Mutating a nanobody against P53 and DNA damage-regulated protein

The binder covers two strands of the target, the loop that joins them and parts of the neighbouring helices, a surface that mixes aromatic and charged side chains. The target is P53 and DNA damage-regulated protein from Anaeramoeba flamelloides, and the binder is a nanobody. All structures and binding effects described here are computed, not measured.

Target sequence: MDPKVKNYLCNIEQLAEEVLTEKQQIIDFDKKRQSNHESLAKLTKKKKLLENNRKIWLCLGDFFMKVESKKAVELIKTDQKQFDSEIKNLNTSIKKKSQEIFKLQGKANLVAGFNLKPIDQNITRPLKLDK

Starting nanobody: EVQLVESGGGLVQPGGSLRLSCAASGGTIANAGIGWFRQAPGKEREFVAAILRSRGTIAYADSVKGRFTISADNSKNTAYLQMNSLKPEDTAVYYCAKQSGGRSPDWGQGTLVTVSS

The predicted pose of the binder on its target:
């Protein structure tokens, strides 16, 4: 096998693995974002809890911790902004890596004189997420 | 969606024992933090025991240390609270909690434990 073709194929495989990993990270972040959205909705409905700033149990790192309700709302809102940003960055990264895969696949075809099979579009497409 | 169902509550005399179960569905308890909490009438929900999965640490409230034991069976996707030497002050609704990826734990509906003569 031509060393250039072998190198192109190795790079494609690495990028494809990274894309799949980043897609899973988006799914994981979105699950956290959806859980927090539900929590925020429930807290917003408990007007007396918020007015009195009573403490509630939250997940903080690996621990269960009792936190004032107004602080809990603040933490959840901050989390949501961070999740939005992380998902946006991962989608941008996946788009860039998908474009590079197509470029490398084209270069491998030109050098090898072969018509290589394209990468499965499910690997390279951005995820569609529920809002 | 994770669902937690507690069972094993009931009426027991002081000094008696009960074993609570928390069966999970829609998600695994493996590599997850699991806790037990309780709420007596008119009081705030208080911590009882937890397994902190990332470190493998088990923690107990001082009031139950030595009397209660938390455990989990990953093959049955179920957590347990063995309660021995029960006292009237242990009377409460007991809730199972599972850590989620967000800030709020997943809560069960609770099981009532009454310790009375």
């Amino acid at each position: 096998m031509d060393p250039k073709v072998k190198n192109y194929l190795c790079n494609i495989e690495q990028l494809a693995e990274e894309v799949l990993t980043e897609k899973q990270q988006i799914i994981d972040f979105d699950k956290k974002r959806q859980s927090n959205h539900e929590s925020l909705a429930k807290l917003t409905k408990k007007k007396k809890l918020l007015e009195n700033n009573r403490k509630i149990w939250l997940c903080l790192g690996d621990f269960f911790m009792k936190v004032e309700s107004k602080k809990a709302v603040e933490l959840i809102k901050t989390d949501q902004k961070q999740f939005d940003s992380e998902i946006k960055n991962l989608n941008t990264s996946i788009k860039k890596k998908s474009q590079e895969i197509f470029k490398l696949q084209g270069k491998a075809n030109l050098v090898a004189g072969f018509n290589l099979k394209p990468i499965d579009q499910n690997i390279t497409r951005p995820l569609k997420l529920d809002k | 969606e994770v669902q937690l169902v507690e069972s094993g509550g009931g009426l027991v005399q002081p000094g008696g024992s009960l074993r609570l179960s928390c069966a999970a569905s829609g998600g695994t308890i493996a590599n997850a933090g699991i806790g037990w909490f309780r709420q007596a009438p008119g009081k705030e929900r208080e911590f009882v025991a937890a397994i902190l999965r990332s470190r493998g640490t088990i923690a107990y409230a001082d009031s139950v240390k030595g009397r209660f034991t938390i455990s989990a069976d990953n093959s049955k996707n179920t957590a347990y609270l063995q309660m021995n030497s029960l006292k009237p002050e242990d009377t409460a609704v007991y809730y199972c909690a599972k850590q989620s990826g967000g800030r709020s734990p997943d809560w069960g509906q609770g099981t009532l434990v009454t310790v009375s003569s």

Numbering is sequential along each chain, with no antibody scheme applied. At the start, binder framework residues Phe37, Phe47 and Trp107 gather around target Trp57, while CDR2 meets the target loop and CDR3 reaches from the strands to the helices. Each step mutates the current lead, the best design so far.

1. Does S100A in CDR3 strengthen binding to the target? Prediction: No, binding stays about the same. Serine only grazes target Ser35 and Cys59, and alanine still grazes Cys59, so the hydroxyl appears to contribute little. Binder Arg103 also loses its packing against target Leu60. The current lead is unchanged.

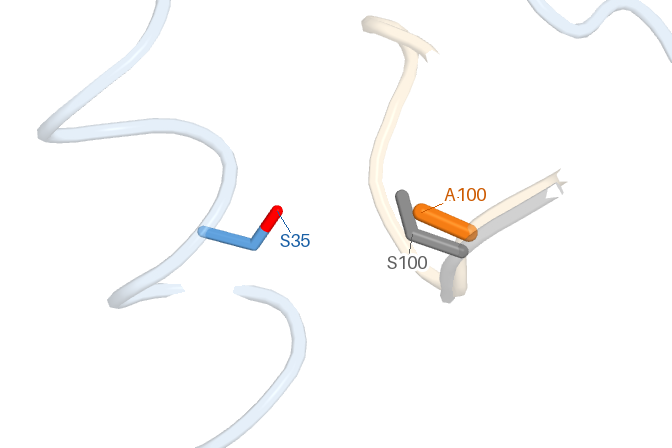
S100A beside target Ser35, with the old side chain gray, the new one orange and target residues blue, as in all the close-ups. Here and below, any dashes link polar atoms that lie close in one sampled model; the discussion ignores those that don't recur across predictions.

2. Does G33I in CDR1 reduce affinity for the target? Prediction: No, affinity seems steady. Glycine hardly reaches target Phe64, whereas isoleucine rests against Asp62, Phe63 and Phe64. Binder Gly102 gains a backbone hydrogen bond to target Ser35, but binder Gln99 loses its hydrogen bonds to the target loop backbone. Gains and losses may cancel, and the mutation is not kept.

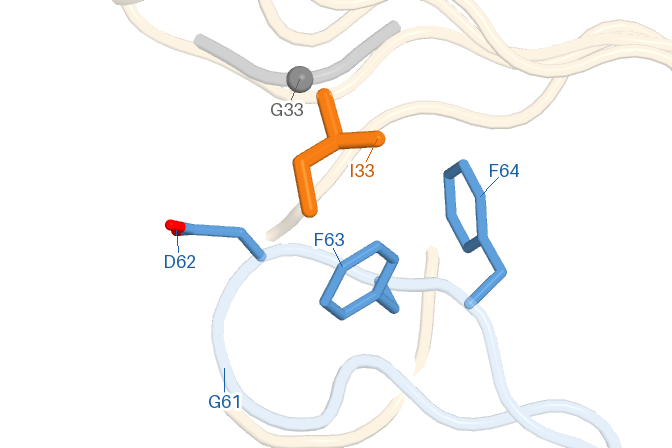
G33I with target Gly61, Asp62, Phe63 and Phe64.

3. How should the G35M variant rank against the current lead in binding? Prediction: Far below it. This CDR1 glycine lightly touches target Phe64, and with methionine the binder has no reliable placement. A long side chain may crowd a ring that binder Phe37, Ala50 and Ala97 already surround.

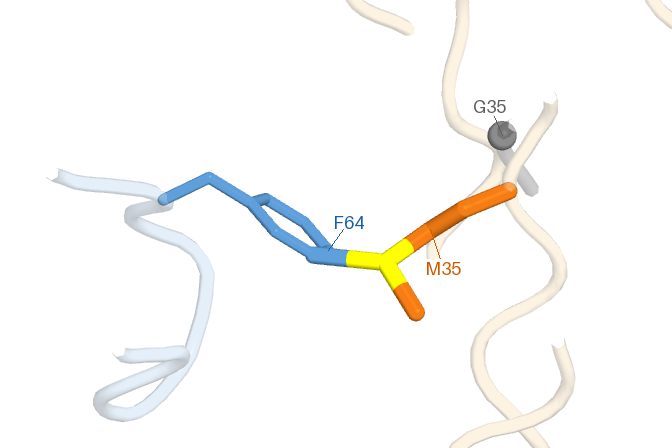
G35M with target Phe64.

4. Does Q99R in CDR3 undermine what the current lead does well? Prediction: Yes, severely. Glutamine lies against target Cys59, Asp62 and Phe64 and hydrogen-bonds to the backbone of Asp62 and Phe63. The variant gives no trustworthy complex. Arginine, longer and charged, probably cannot reproduce the fit of the neutral amide.

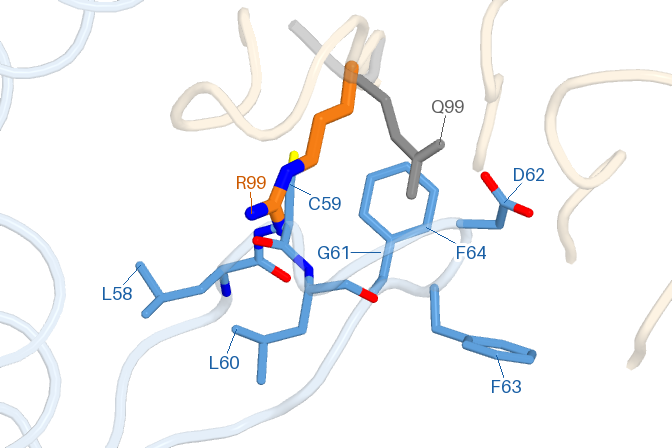
Q99R laid onto the earlier pose, with target Leu58 through Phe64.

5. Do G33L in CDR1 and R55Y in CDR2 strengthen binding? Prediction: No, binding gets much weaker. Binder Gly33 and Arg55 only skim target Phe64 and Asp62, respectively, and the variant's placement is uncertain. Losing a positive charge near Asp62 could matter, as could leucine's shape where isoleucine is tolerated, but the two effects cannot be separated.

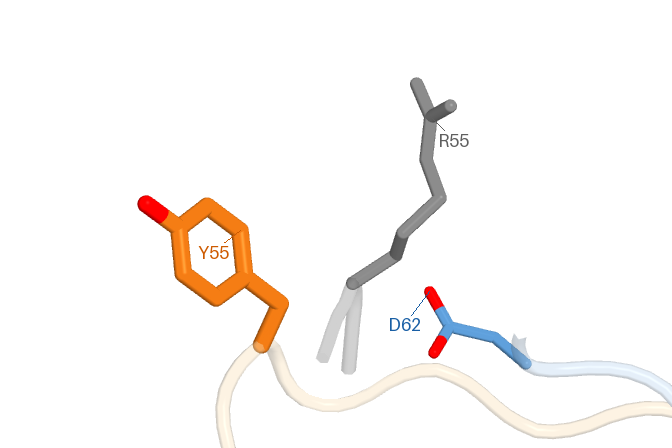
R55Y laid onto the earlier pose, with target Asp62.

6. Do G101L and G102K in CDR3 reduce affinity? Prediction: Yes, affinity seems to fall sharply. Both glycines brush target Lys32, and Gly102 also lies near target Ser35, Asn36 and Cys59. No dependable pose emerges for the variant. Lysine might crowd this spot or repel Lys32, although either mutation could be responsible.

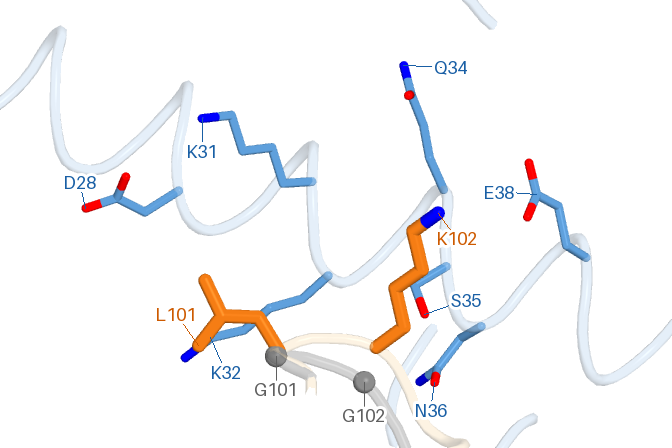
G101L and G102K laid onto the earlier pose, with target residues including Lys32, Ser35 and Asn36.

7. Where does the G35Q variant rank against the current lead in binding? Prediction: Far below it. Glycine's slight contact with target Phe64 again gives way to an unreliable pose. Polar glutamine and nonpolar methionine both fare badly, which suggests a shortage of room at this CDR1 position.

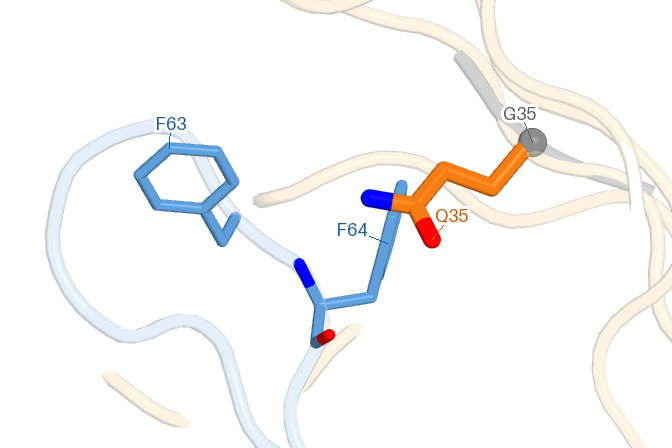
G35Q laid onto the earlier pose, with target Phe63 and Phe64.

8. Does S104L in CDR3 undermine the current lead's hold on the target? Prediction: No, it builds on it. Serine hydrogen-bonds to target Ser39, while leucine packs against both Ser39 and Leu43. Covering this partly nonpolar patch of helix plausibly outweighs the lost bond and the lost contact of binder Arg103 with target Leu60. S104L is carried forward.

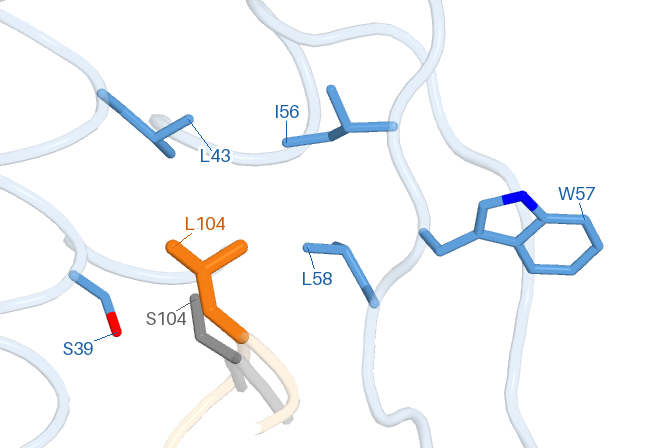
S104L with target Ser39, Leu43 and Ile56 through Leu58.

9. Do R53H in CDR2 and Q99Y in CDR3 strengthen binding? Prediction: No, binding gets much weaker. Both original residues hydrogen-bond to the target backbone, Arg53 at Gly61 and Gln99 at Asp62 and Phe63. The variant cannot be placed with confidence. The result fits the need for glutamine suggested by step 4, though histidine may contribute.

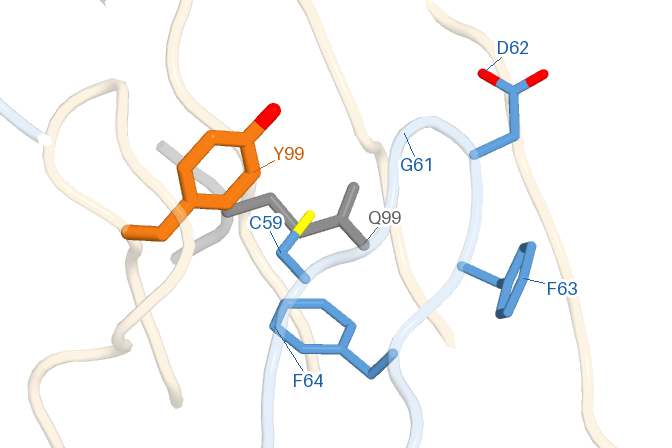
Q99Y with target Cys59 and Gly61 through Phe64.

10. Do R53E in CDR2 and L104Y in CDR3 reduce affinity? Prediction: Yes, affinity seems to decrease greatly. The binder adopts a different pose in which neither new residue keeps a steady contact, giving up the bond to target Gly61 and the packing on Ser39 and Leu43. Glutamate may be repelled by target Asp62, or tyrosine may be too bulky.

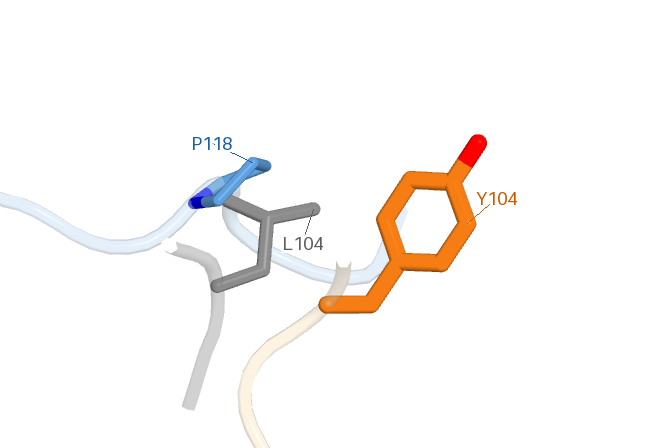
L104Y with target Pro118, the earlier binder laid onto the variant's pose.

11. How should the variant with G35V in CDR1 and L104R in CDR3 rank in binding? Prediction: Far below the current lead. Valine adds bulk where glycine just meets target Phe64, and arginine brings charge where leucine covers target Ser39 and Leu43. No convincing complex forms. Steps 3 and 7 suggest that valine could suffice for the loss, so arginine's effect remains unknown.

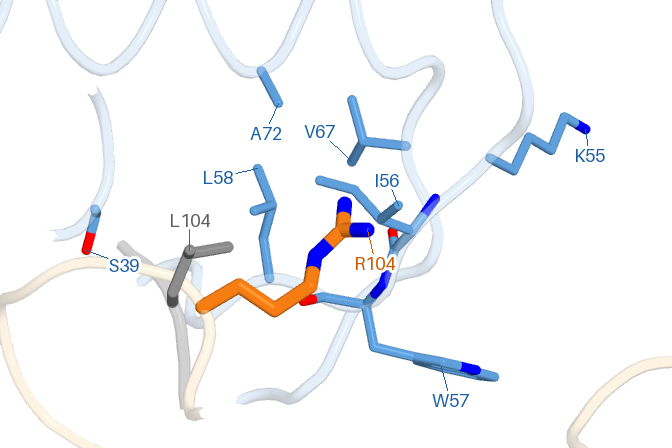
L104R laid onto the earlier pose, with target residues including Ser39 and Lys55 through Leu58.

12. Does G101R in CDR3 undermine what the current lead does well? Prediction: Yes, badly. Glycine makes only glancing contact with target Lys32, and the arginine variant has no reliable pose. Placing a positive charge near target Lys31 and Lys32 is a plausible cause.

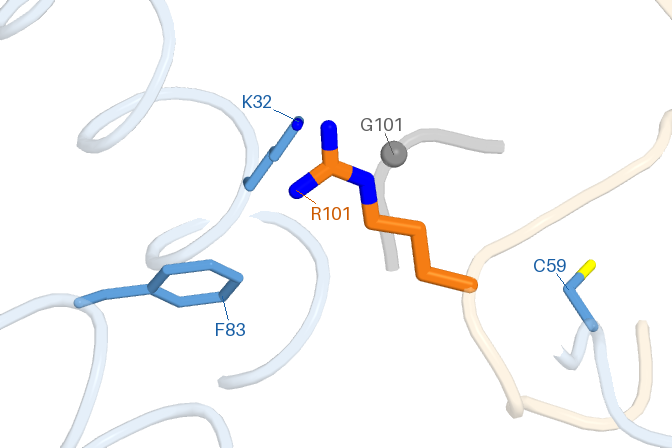
G101R laid onto the earlier pose, with target Lys32, Cys59 and Phe83.

13. Do R53P in CDR2 and G101W in CDR3 strengthen binding? Prediction: Yes, they strengthen it. Where glycine only grazes target Lys32, tryptophan lies across Asp28, Lys31 and Lys32. Its broad, uncharged ring may suit the hydrocarbon stems of the lysines. Proline gives up arginine's hydrogen bond to target Gly61 and makes no lasting contact. The contacts point toward tryptophan, but neither mutation is tested alone. Both join the current lead.

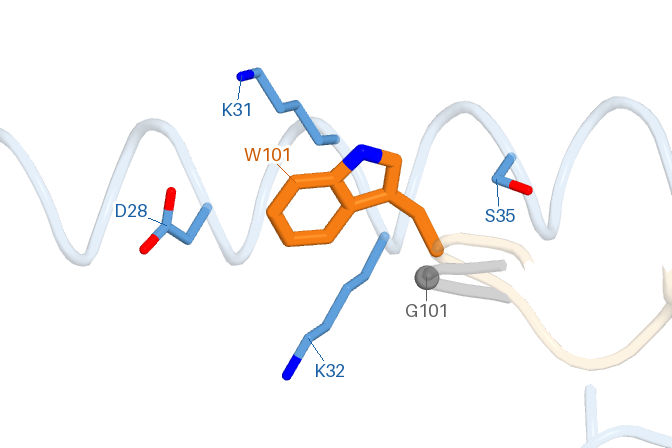
G101W with target Asp28, Lys31, Lys32 and Ser35.

14. Do G33D in CDR1 and R103Y in CDR3 reduce affinity? Prediction: Yes, affinity seems to drop steeply. Binder Arg103 packs on target Ile76, forms a salt bridge with Asp79 and bonds through its backbone to Asn36 and Cys59. Tyrosine cannot supply that salt bridge, and aspartate puts a charge where glycine skims target Phe64. Either could explain why the variant lacks a dependable pose.

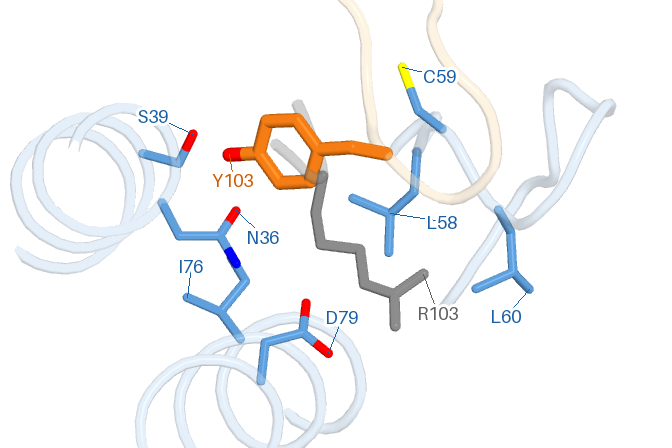
R103Y laid onto the earlier pose, with target residues including Asn36, Cys59, Ile76 and Asp79.

15. Where does the variant with I34W in CDR1 and A97Y in CDR3 rank in binding? Prediction: Far below the current lead. Binder Ala97 sits against target Phe64, which binder Ile34 scarcely reaches. With two large rings in their place, the complex is uncertain. They may overfill the space around Phe64 or disturb the nanobody's own core.

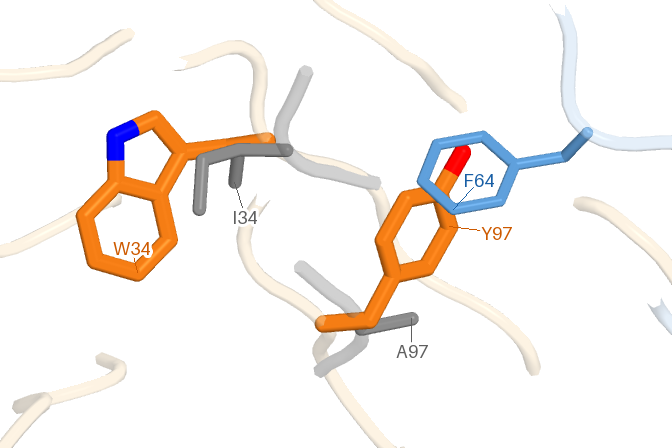
I34W and A97Y laid onto the earlier pose, with target Phe64.

16. Does L52R in CDR2 undermine the current lead's hold on the target? Prediction: No, it builds on it. Leucine only brushes target Asp62, whereas arginine hydrogen-bonds to that residue's backbone and rests on Phe63. Binder Ala59 and Gln99 also gain contact with target Phe63, and binder Ala50 shifts to it from Phe64. A long stem with a polar tip seems to suit a loop offering both a ring and backbone oxygens. L52R is carried forward.

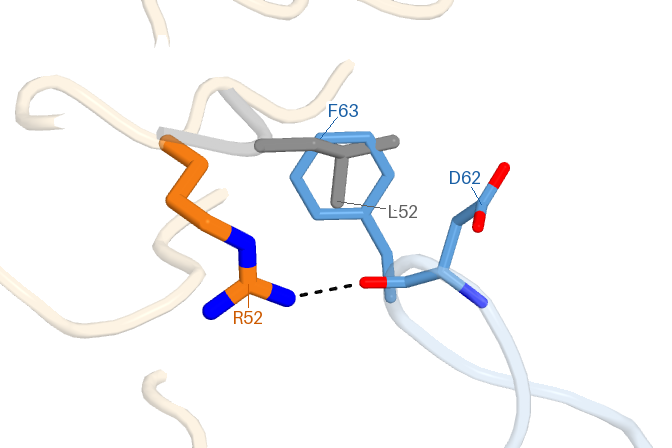
L52R with target Asp62 and Phe63.

17. Does L104V in CDR3 strengthen binding? Prediction: No, binding stays about the same. Leucine now covers target Ser39, Lys42 and Leu43, while valine reaches only Ser39. Binder Ala50 regains target Phe64, and binder Arg103 gains packing on target Asp79 but loses a hydrogen bond to Cys59. These shifts may balance, or a smaller aliphatic group may be enough. Leucine stays.

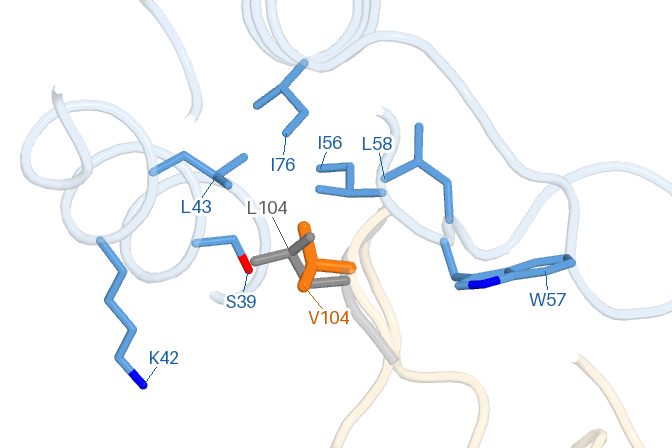
L104V with target residues including Ser39, Lys42 and Leu43.

The best design overall is the lead from step 16, carrying L52R, R53P, G101W and S104L. It is predicted to bind far better than the starting nanobody, and its interface is modelled with confidence.

Final nanobody: EVQLVESGGGLVQPGGSLRLSCAASGGTIANAGIGWFRQAPGKEREFVAAIRPSRGTIAYADSVKGRFTISADNSKNTAYLQMNSLKPEDTAVYYCAKQSWGRLPDWGQGTLVTVSS

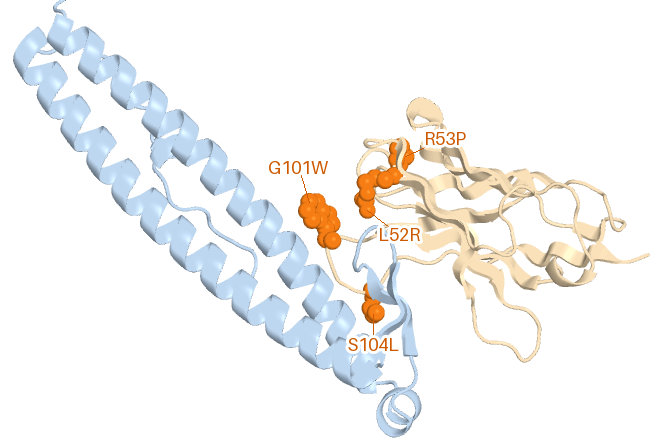
The final complex, with the target pale blue, the binder pale orange and the side chains that differ from the start as orange spheres.

The predictions favor a binder that keeps a nonpolar cradle around target Trp57 and Phe64, built from binder Phe37, Phe47, Ala97, Pro105 and Trp107, with binder Glu44 pairing with target Lys66 nearby. Most of these roles are inferred from contacts alone. At the target loop, they favor glutamine at binder position 99 and arginine at 52, both bonding to backbone and resting on target Phe63. Along the helices, they favor leucine or valine at binder position 104, tryptophan at 101 (tested only with proline at 53) and a retained Arg103 opposite target Asp79.

They also favor keeping glycine at binder position 35 and avoiding arginine at 99 or 101. Large rings at 34 and 97, lysine at 102, tyrosine at 103, and tyrosine or arginine at 104 look risky too, though each appears only in a paired mutation. Overall, the predictions favor adding contacts at the rim of the interface while leaving room for target Phe64 at its centre.